Interviewer: The starting design is a nanobody against a Clostridium phosphopantetheinyl transferase. How does it sit?

Target: MVKKIGNFNFIYVKDFYEISSIKIFHKLIKKENVIIIINSNETKNKFPIYKYLTYDETKKSKKYIRKEDRYNFHISHSIVNFLFMQWIGCEVEELPLKKGIFFKPYIDNDYQYKYNITHSKHCIAIIFSNLEVGIDVEYINRDIEHEVIIKGCFHKKEKERQLLNKIEFYRTWVAKEAYIKSIGKGLYKAIDTIYVEKELENYIQMYDEEEKVRQCVYIFEPFKNYIGGICINE

Starting design: EVQLVESGGGLVQPGGSLTLSCAASGSTFSIYPMAWYRQAPGKKRELVAGINDEGSTIYMDSVKGRFTISRDNAKNSVYLQMNSLRAEDTAVYYCAARIGEGYGLHYWGQGTLVTVSS

In silico complex, binder last:
């Protein structure tokens, strides 16, 4: 199932055959963005577990305590590795897997394709682009102590704006995470150096005081009770 | 649920040393990247040092060569050895973790105060 919104192509996948038969990804990624979305609750026994993982990835997967996290890791990394194996023309152990200076993984390739992986509960999302990208998805946990998180790590301007409700919190959270991932920093960028300037239904405009950069994050709903954010860093 | 508890802060003279500790509970610590941040009064929180699940480290320039981050996965602990302390190192130091690649949440401790003063 394919859903197109602007230059984002959302592809909802239920089994690995849908990935292995895709012929159009090259055409789409050159000019647009491809987002693979999977409900891991609906994919039991429909994805390979170890076949498309490197030795190091296999070892890392076994460190996950929760079976759900391990399964999400297997699915997401298998898809990325399989697609790059096809695009580069190599075996999985030959993939030029590398990490940036803040440990963001990437695969060196002549097409300059970039990717980013996220998962939360049963939602897996993977973005592919010819630009630097970040994606984040979150299950909306109605029991989250979001006020404590805001007080502890959000920007002063966001603390002063009154208490965000849980939906507004998750919109802001995925926006910050998607942005931080798009610049390759992850945990190594403080969330309180970024604040929301403008919020619309489909996107959030943010300002990074440290880098002196303004950036927009596209906000979407991958499944009911989930919220996602995509940041394209030109 | 993950809890992070920092300890080891205190008053120290310039040129002195301290070791900060951060104990994690509630999850397998070895999978997740960990970091130390600090915040001086009236300033923004800034990264001091980071360590990933494989033991690779990163340091801000002003502490490189003076501070060492390390982890002990058997004790679910991360440490910050701070040597050659200066007045500008005075801050509340926070341990941070990101839990799992798909969890998306940063966890922060309550902080431990380090004061470098004569």
């Amino acid at each position: 199932m394919v859903k197109k919104i602007g230059n984002f192509n959302f592809i909802y996948v239920k089994d690995f055959y849908e990935i292995s038969s895709i012929k159009i990804f090259h055409k789409l990624i050159k000019k647009e963005n491809v987002i693979i979305i999977i409900n891991s609750n609906e994919t039991k026994n429909k994805f390979p577990i170890y076949k498309y993982l490197t030795y190091d990835e296999t070892k890392k997967s076994k460190k996950y305590i929760r079976k759900e996290d391990r399964y999400n890791f297997h699915i997401s990394h298998s898809i990325v590795n399989f697609l790059f194996m096809q695009w580069i023309g190599c075996e999985v152990e030959e993939l030029p897997l590398k990490k940036g200076i803040f440990f963001k993984p990437y695969i060196d390739n002549d097409y300059q394709y970039k990717y980013n992986i996220t998962h939360s509960k049963h939602c897996i999302a993977i973005i592919f682009s010819n630009l630097e990208v970040g994606i984040d998805v979150e299950y909306i946990n109605r029991d989250i102590e979001h006020e404590v998180i805001i007080k502890g790590c959000f920007h002063k301007k966001e603390k002063e704006r009154q208490l965000l409700n849980k939906i507004e919190f998750y919109r802001t959270w995925v926006a910050k995470e998607a942005y931080i991932k798009s610049i390759g920093k992850g945990l190594y960028k403080a969330i309180d150096t970024i604040y929301v300037e403008k919020e619309l239904e489909n996107y959030i405009q943010m300002y990074d005081e440290e880098e002196k950069v303004r950036q927009c994050v596209y906000i979407f709903e991958p499944f009911k009770n989930y919220i996602g954010g995509i940041c394209i860093n030109e | 649920e993950v809890q992070l508890v920092e300890s080891g802060g205190g008053l120290v003279q310039p040129g002195g040393s301290l070791t900060l500790s951060c104990a994690a509970s509630g999850s397998t610590f070895s999978i997740y990247p960990m970091a130390w941040y600090r915040q001086a009064p009236g300033k923004k929180r800034e990264l001091v040092a980071g360590i990933n699940d494989e033991g690779s480290t990163i340091y801000m320039d002003s502490v490189k060569g003076r501070f060492t981050i390390s982890r002990d996965n058997a004790k679910n602990s991360v440490y910050l050895q701070m040597n050659s302390l200066r007045a500008e190192d005075t801050a509340v130091y926070y341990c941070a973790a990101r839990i799992g690649e798909g969890y998306g949440l940063h966890y922060w401790g309550q902080g431990t105060l380090v004061t470098v003063s004569s």

Designer: With each chain numbered sequentially, binder A35, Y37 and L47 gather around the target's L187 to A190 loop. CDR2 lies against target F102 and F103, while CDR3 reaches target W173 and E177. All structures and binding changes here are computed rather than measured, reflecting how a prediction model judges each variant's interface.

Interviewer: What comes of the binder mutations Y to S at position 103 and H to Y at position 106?

Designer: Y103 hydrogen-bonds to target R66, and H106 to target E177 while touching W173, L187 and I191. Predicted affinity is about unchanged, so the starting design stays. S103 bonds to target D136 and Y106 to the target's L187 backbone, perhaps an even trade.

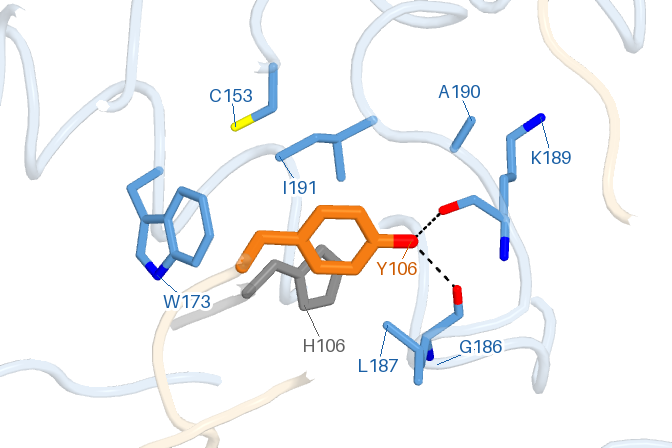
H to Y at position 106, with the old side chain gray, the new one orange and target residues, including W173, L187 and I191, blue. Each close-up shows one of several predicted models, with close polar atoms joined by dashes; the text counts only contacts that most of the models share.

Interviewer: And A to Y at position 96, with Y to R at position 103?

Designer: A96 grazes target L187, and Y103 bonds to target R66. This design underperforms the start in silico. Y96 rests on L187, but R103 puts a positive charge beside R66. Repulsion or the added bulk at 96 could be responsible.

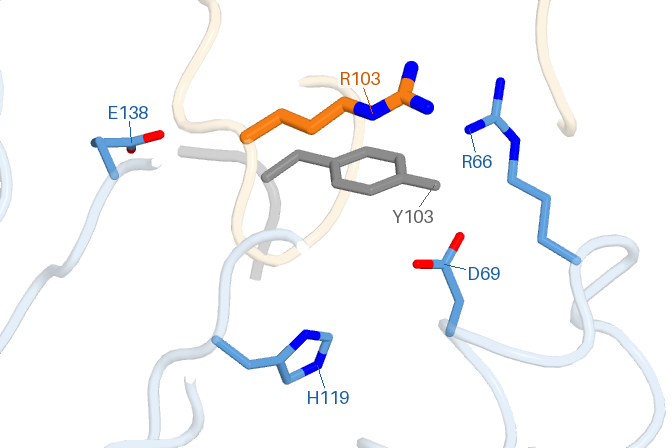
Y to R at position 103, near target R66 and D69.

Interviewer: What about R to F at position 98 and G to S at position 104?

Designer: R98 forms a salt bridge with target E177 and leans on L187, while the G104 backbone bonds to target W173. Predicted affinity falls. F98 keeps only the L187 contact, and S104 bonds to target D136 instead. Losing the charge pair may matter, though the mutations aren't separated.

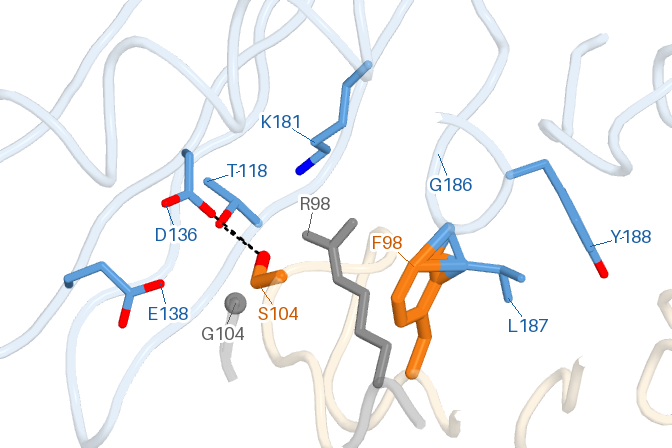
R to F at position 98 and G to S at position 104, with target D136 and L187.

Interviewer: How about P to D at position 33 with G to N at position 104?

Designer: P33 skims target L187 and Y188, and G104 has its bond to W173. The pair outperforms the start in silico and becomes the best design so far. D33 remains peripheral and N104 only brushes target E138, so the contacts don't explain the gain.

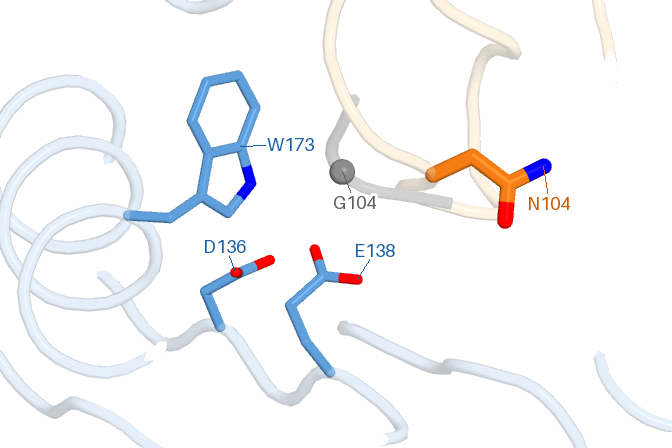
G to N at position 104, among target D136, E138 and W173.

Interviewer: From there, S to G at position 56 and R to H at position 98?

Designer: S56 touches target F103, and in this model R98 simply rests on target L187. Predicted binding holds level, and neither mutation is kept. G56 nearly loses F103, while H98 preserves the L187 contact, which may suffice here.

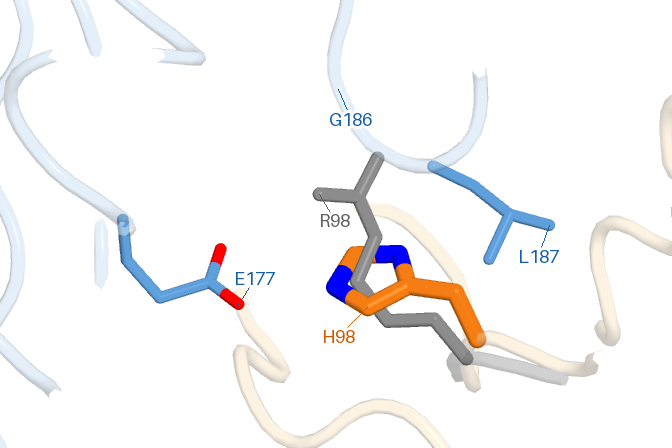
R to H at position 98, beside target E177 and L187.

Interviewer: What follows from I to L at position 58 and G to F at position 102?

Designer: I58 lies against target F102, F103 and Y188, while G102 hardly reaches target H119. The result roughly ties the best design so far and is set aside. L58 keeps the same partners, and the new phenylalanine meets target Y64, D69, F73 and H119. Extra contact need not raise predicted affinity.

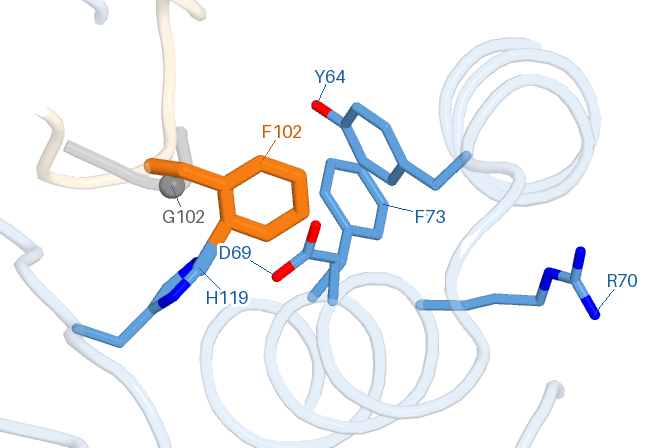
G to F at position 102, with target Y64, F73 and H119.

Interviewer: And S to D at position 56 alone?

Designer: S56 sits against target F103. Predicted affinity stays about the same, so serine remains. D56 keeps that contact and adds a salt bridge to target K99, possibly offset by the cost of stripping water from the charges.

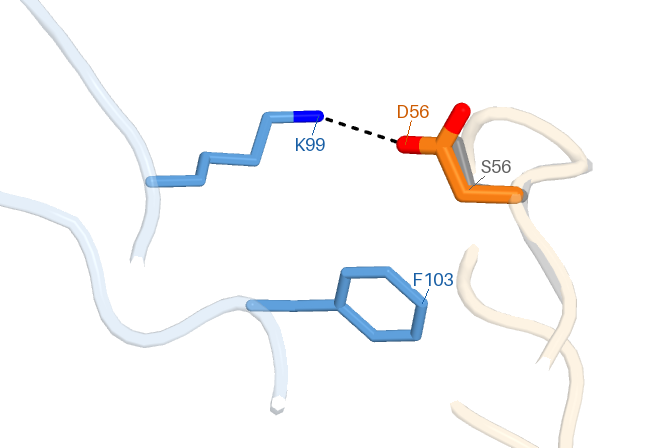
S to D at position 56, near target K99 and F103.

Interviewer: Suppose S to D at position 56 comes with I to G at position 99?

Designer: S56 touches target F103, and I99 only grazes target Y64. This is a better predicted binder, and both mutations carry forward. D56 again pairs with target K99, while binder G99 has no stable contact. Binder D53 gains a salt bridge to target K63, and N104 a hydrogen bond to target E138. Since D56 alone changes little, glycine seems to matter, alone or with it, perhaps by letting CDR3 resettle.

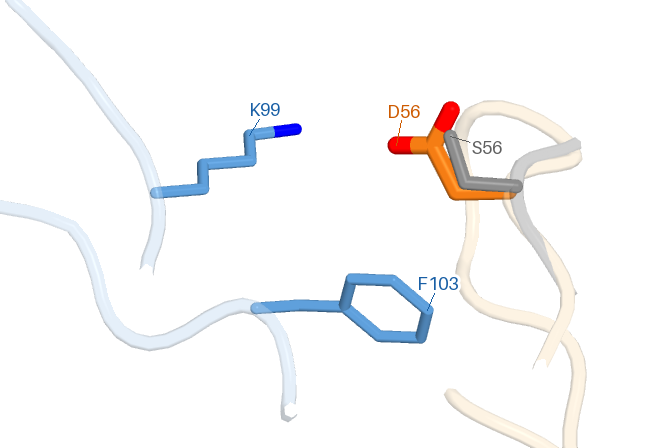
S to D at position 56, with target K99 and F103.

Interviewer: What about G to L at position 50 and R to Q at position 98?

Designer: G50 lightly touches target Y188, and R98 here bridges to target E177. Predicted affinity falls. L50 meets target F103 and L187, but binder A35 and I51 lose their hold on Y188. Q98 trades the salt bridge for a bond to the L187 backbone. Crowding or the lost charge could explain it.

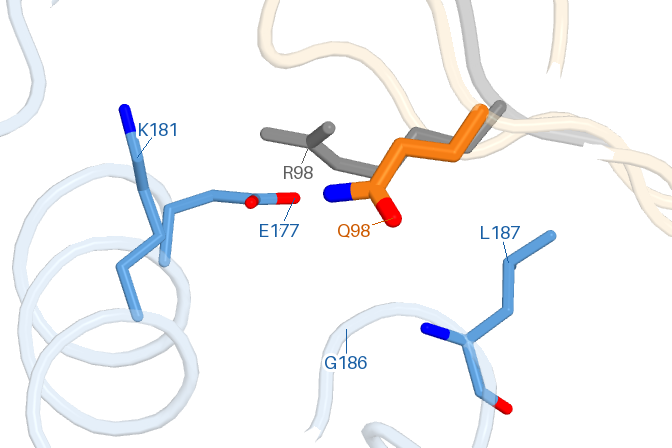
R to Q at position 98, near target E177, K181 and L187.

Interviewer: And G to A at position 50 with E to I at position 101?

Designer: G50 borders target Y188, while E101 touches target I117 and shares a backbone hydrogen bond with H119. This design is a far poorer predicted binder. A50 finds no lasting partner, and I101 contacts target Y64, F73 and H119 without that bond. Binder Y37 also loses its bonds to the target's K189 and A190 backbone. Hydrophobic contact apparently fails to replace these bonds, though either mutation could be at fault.

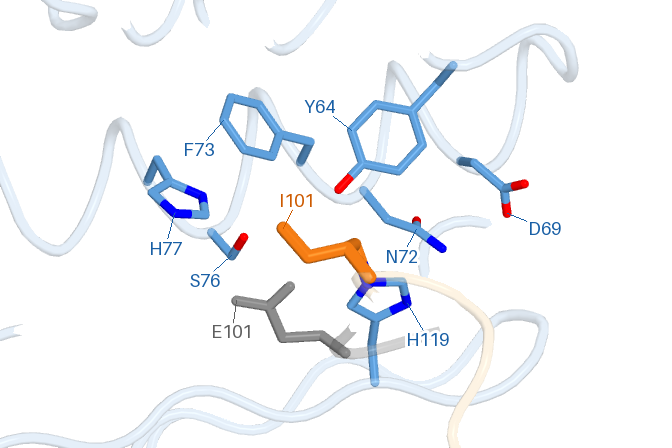
E to I at position 101, among target Y64, F73 and H119.

Interviewer: What does D to L at position 33 do?

Designer: D33 only skims target L187 and Y188. The mutation underperforms in silico. Leucine makes equally little contact, so the preference for aspartate has no clear explanation there.

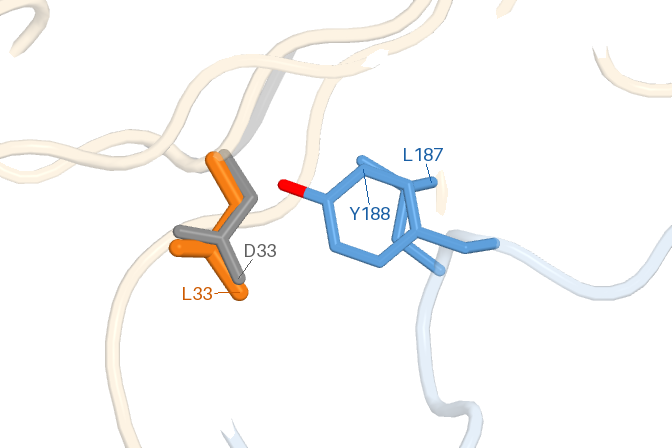
D to L at position 33, beside target L187 and Y188.

Interviewer: How do T to Y at position 57 and L to V at position 105 fare?

Designer: T57 brushes target F103, and L105 rests on target W173. Predicted affinity drops. Y57 stays marginal, V105 loses steady contact, and binder H106 slips off target I191. Valine may be too short, although its effect isn't isolated.

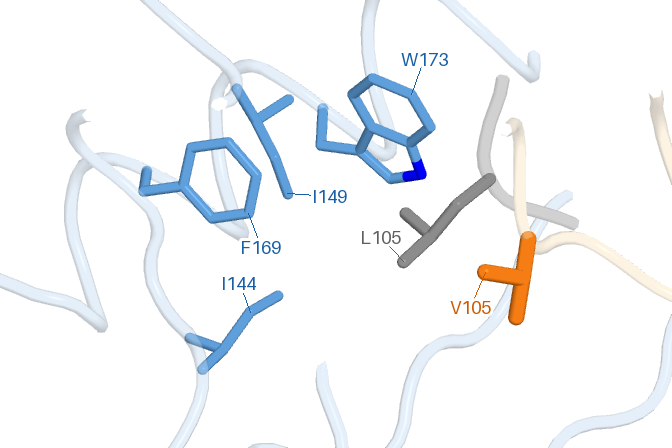
L to V at position 105, with target F169 and W173.

Interviewer: And N to L at position 52?

Designer: N52 lies against target F103. Leucine gives a poorer predicted binder. It still touches F103, but hydrogen bonds from binder I51 to target Y188 and binder Y37 to target A190 disappear. Asparagine may help hold CDR2 in a shape that suits this loop.

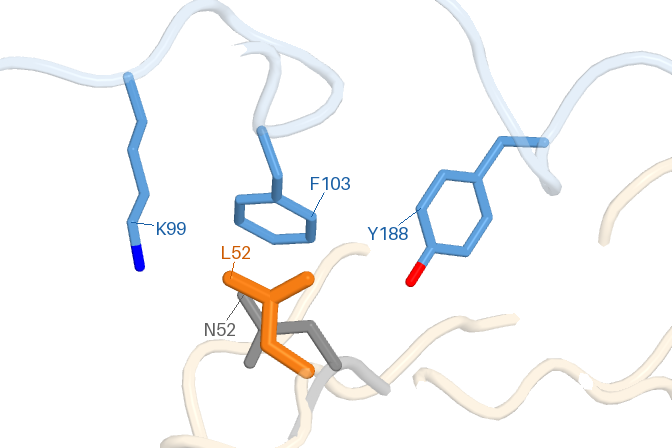
N to L at position 52, near target F103 and Y188.

Interviewer: What about Y to S at position 103 by itself?

Designer: Y103 now contacts target Y64 and hydrogen-bonds to R66 and D69. Predicted affinity rises, making this the best design so far. S103 only brushes target S120 and E138, but the backbones of binder E101 and G102 gain bonds to target R66 and S120, and binder R45 pairs with target D192. A smaller residue probably lets the loop seat better. The earlier tie involving this mutation had a different background and also changed position 106.

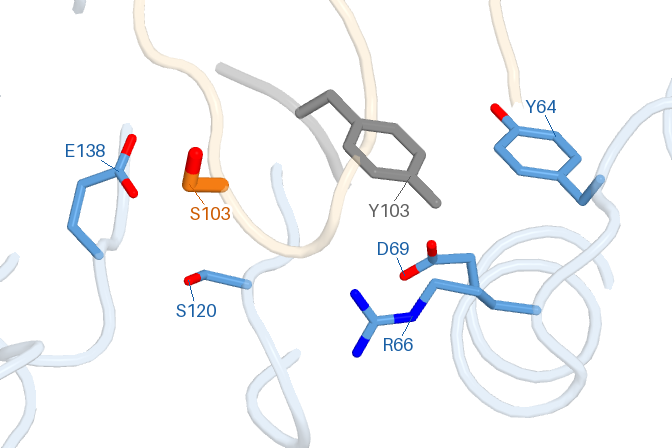
Y to S at position 103, among target R66, D69, S120 and E138.

Interviewer: Which design is best overall?

Designer: That one, a far better predicted binder than the start, with a confidently modelled interface. It carries D33, D56, G99, S103 and N104: EVQLVESGGGLVQPGGSLTLSCAASGSTFSIYDMAWYRQAPGKKRELVAGINDEGDTIYMDSVKGRFTISRDNAKNSVYLQMNSLRAEDTAVYYCAARGGEGSNLHYWGQGTLVTVSS

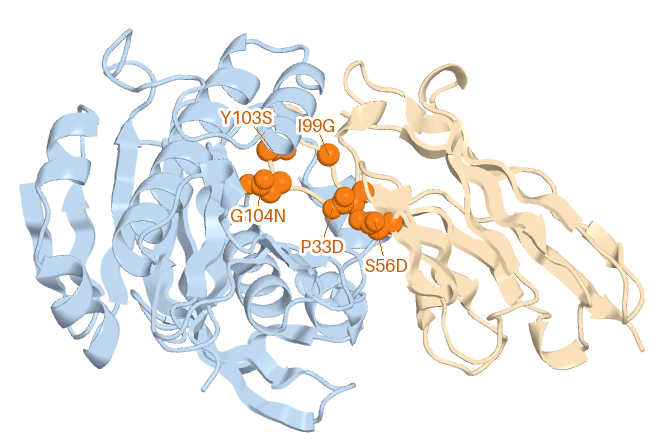
The whole final complex, with the target pale blue, the binder pale orange and side chains that differ from the start as orange spheres.

Interviewer: So what does this target want from a binder?

Designer: The predictions favor gripping the target's L187 to A190 loop with binder A35, Y37, L47 and the I51 backbone. In CDR2, they favor acidic residues at 53, 54 and 56 facing target K60, K63 and K99, with binder N52 and I58 against target F103.

In CDR3, the favored design has R98 and H106 engaging target E177, and hydrophobic L105 reaching target F169 and W173. Small residues at 99 and 103 accompany polar N104, which ends up bonding to target T118, D136 and E138.

The predictions argue against leucine at binder positions 33 and 52. Less certainly, because those mutations come in pairs, they disfavor enlarging G50, a hydrophobic residue at 101, positive charge at 103 and shortening L105.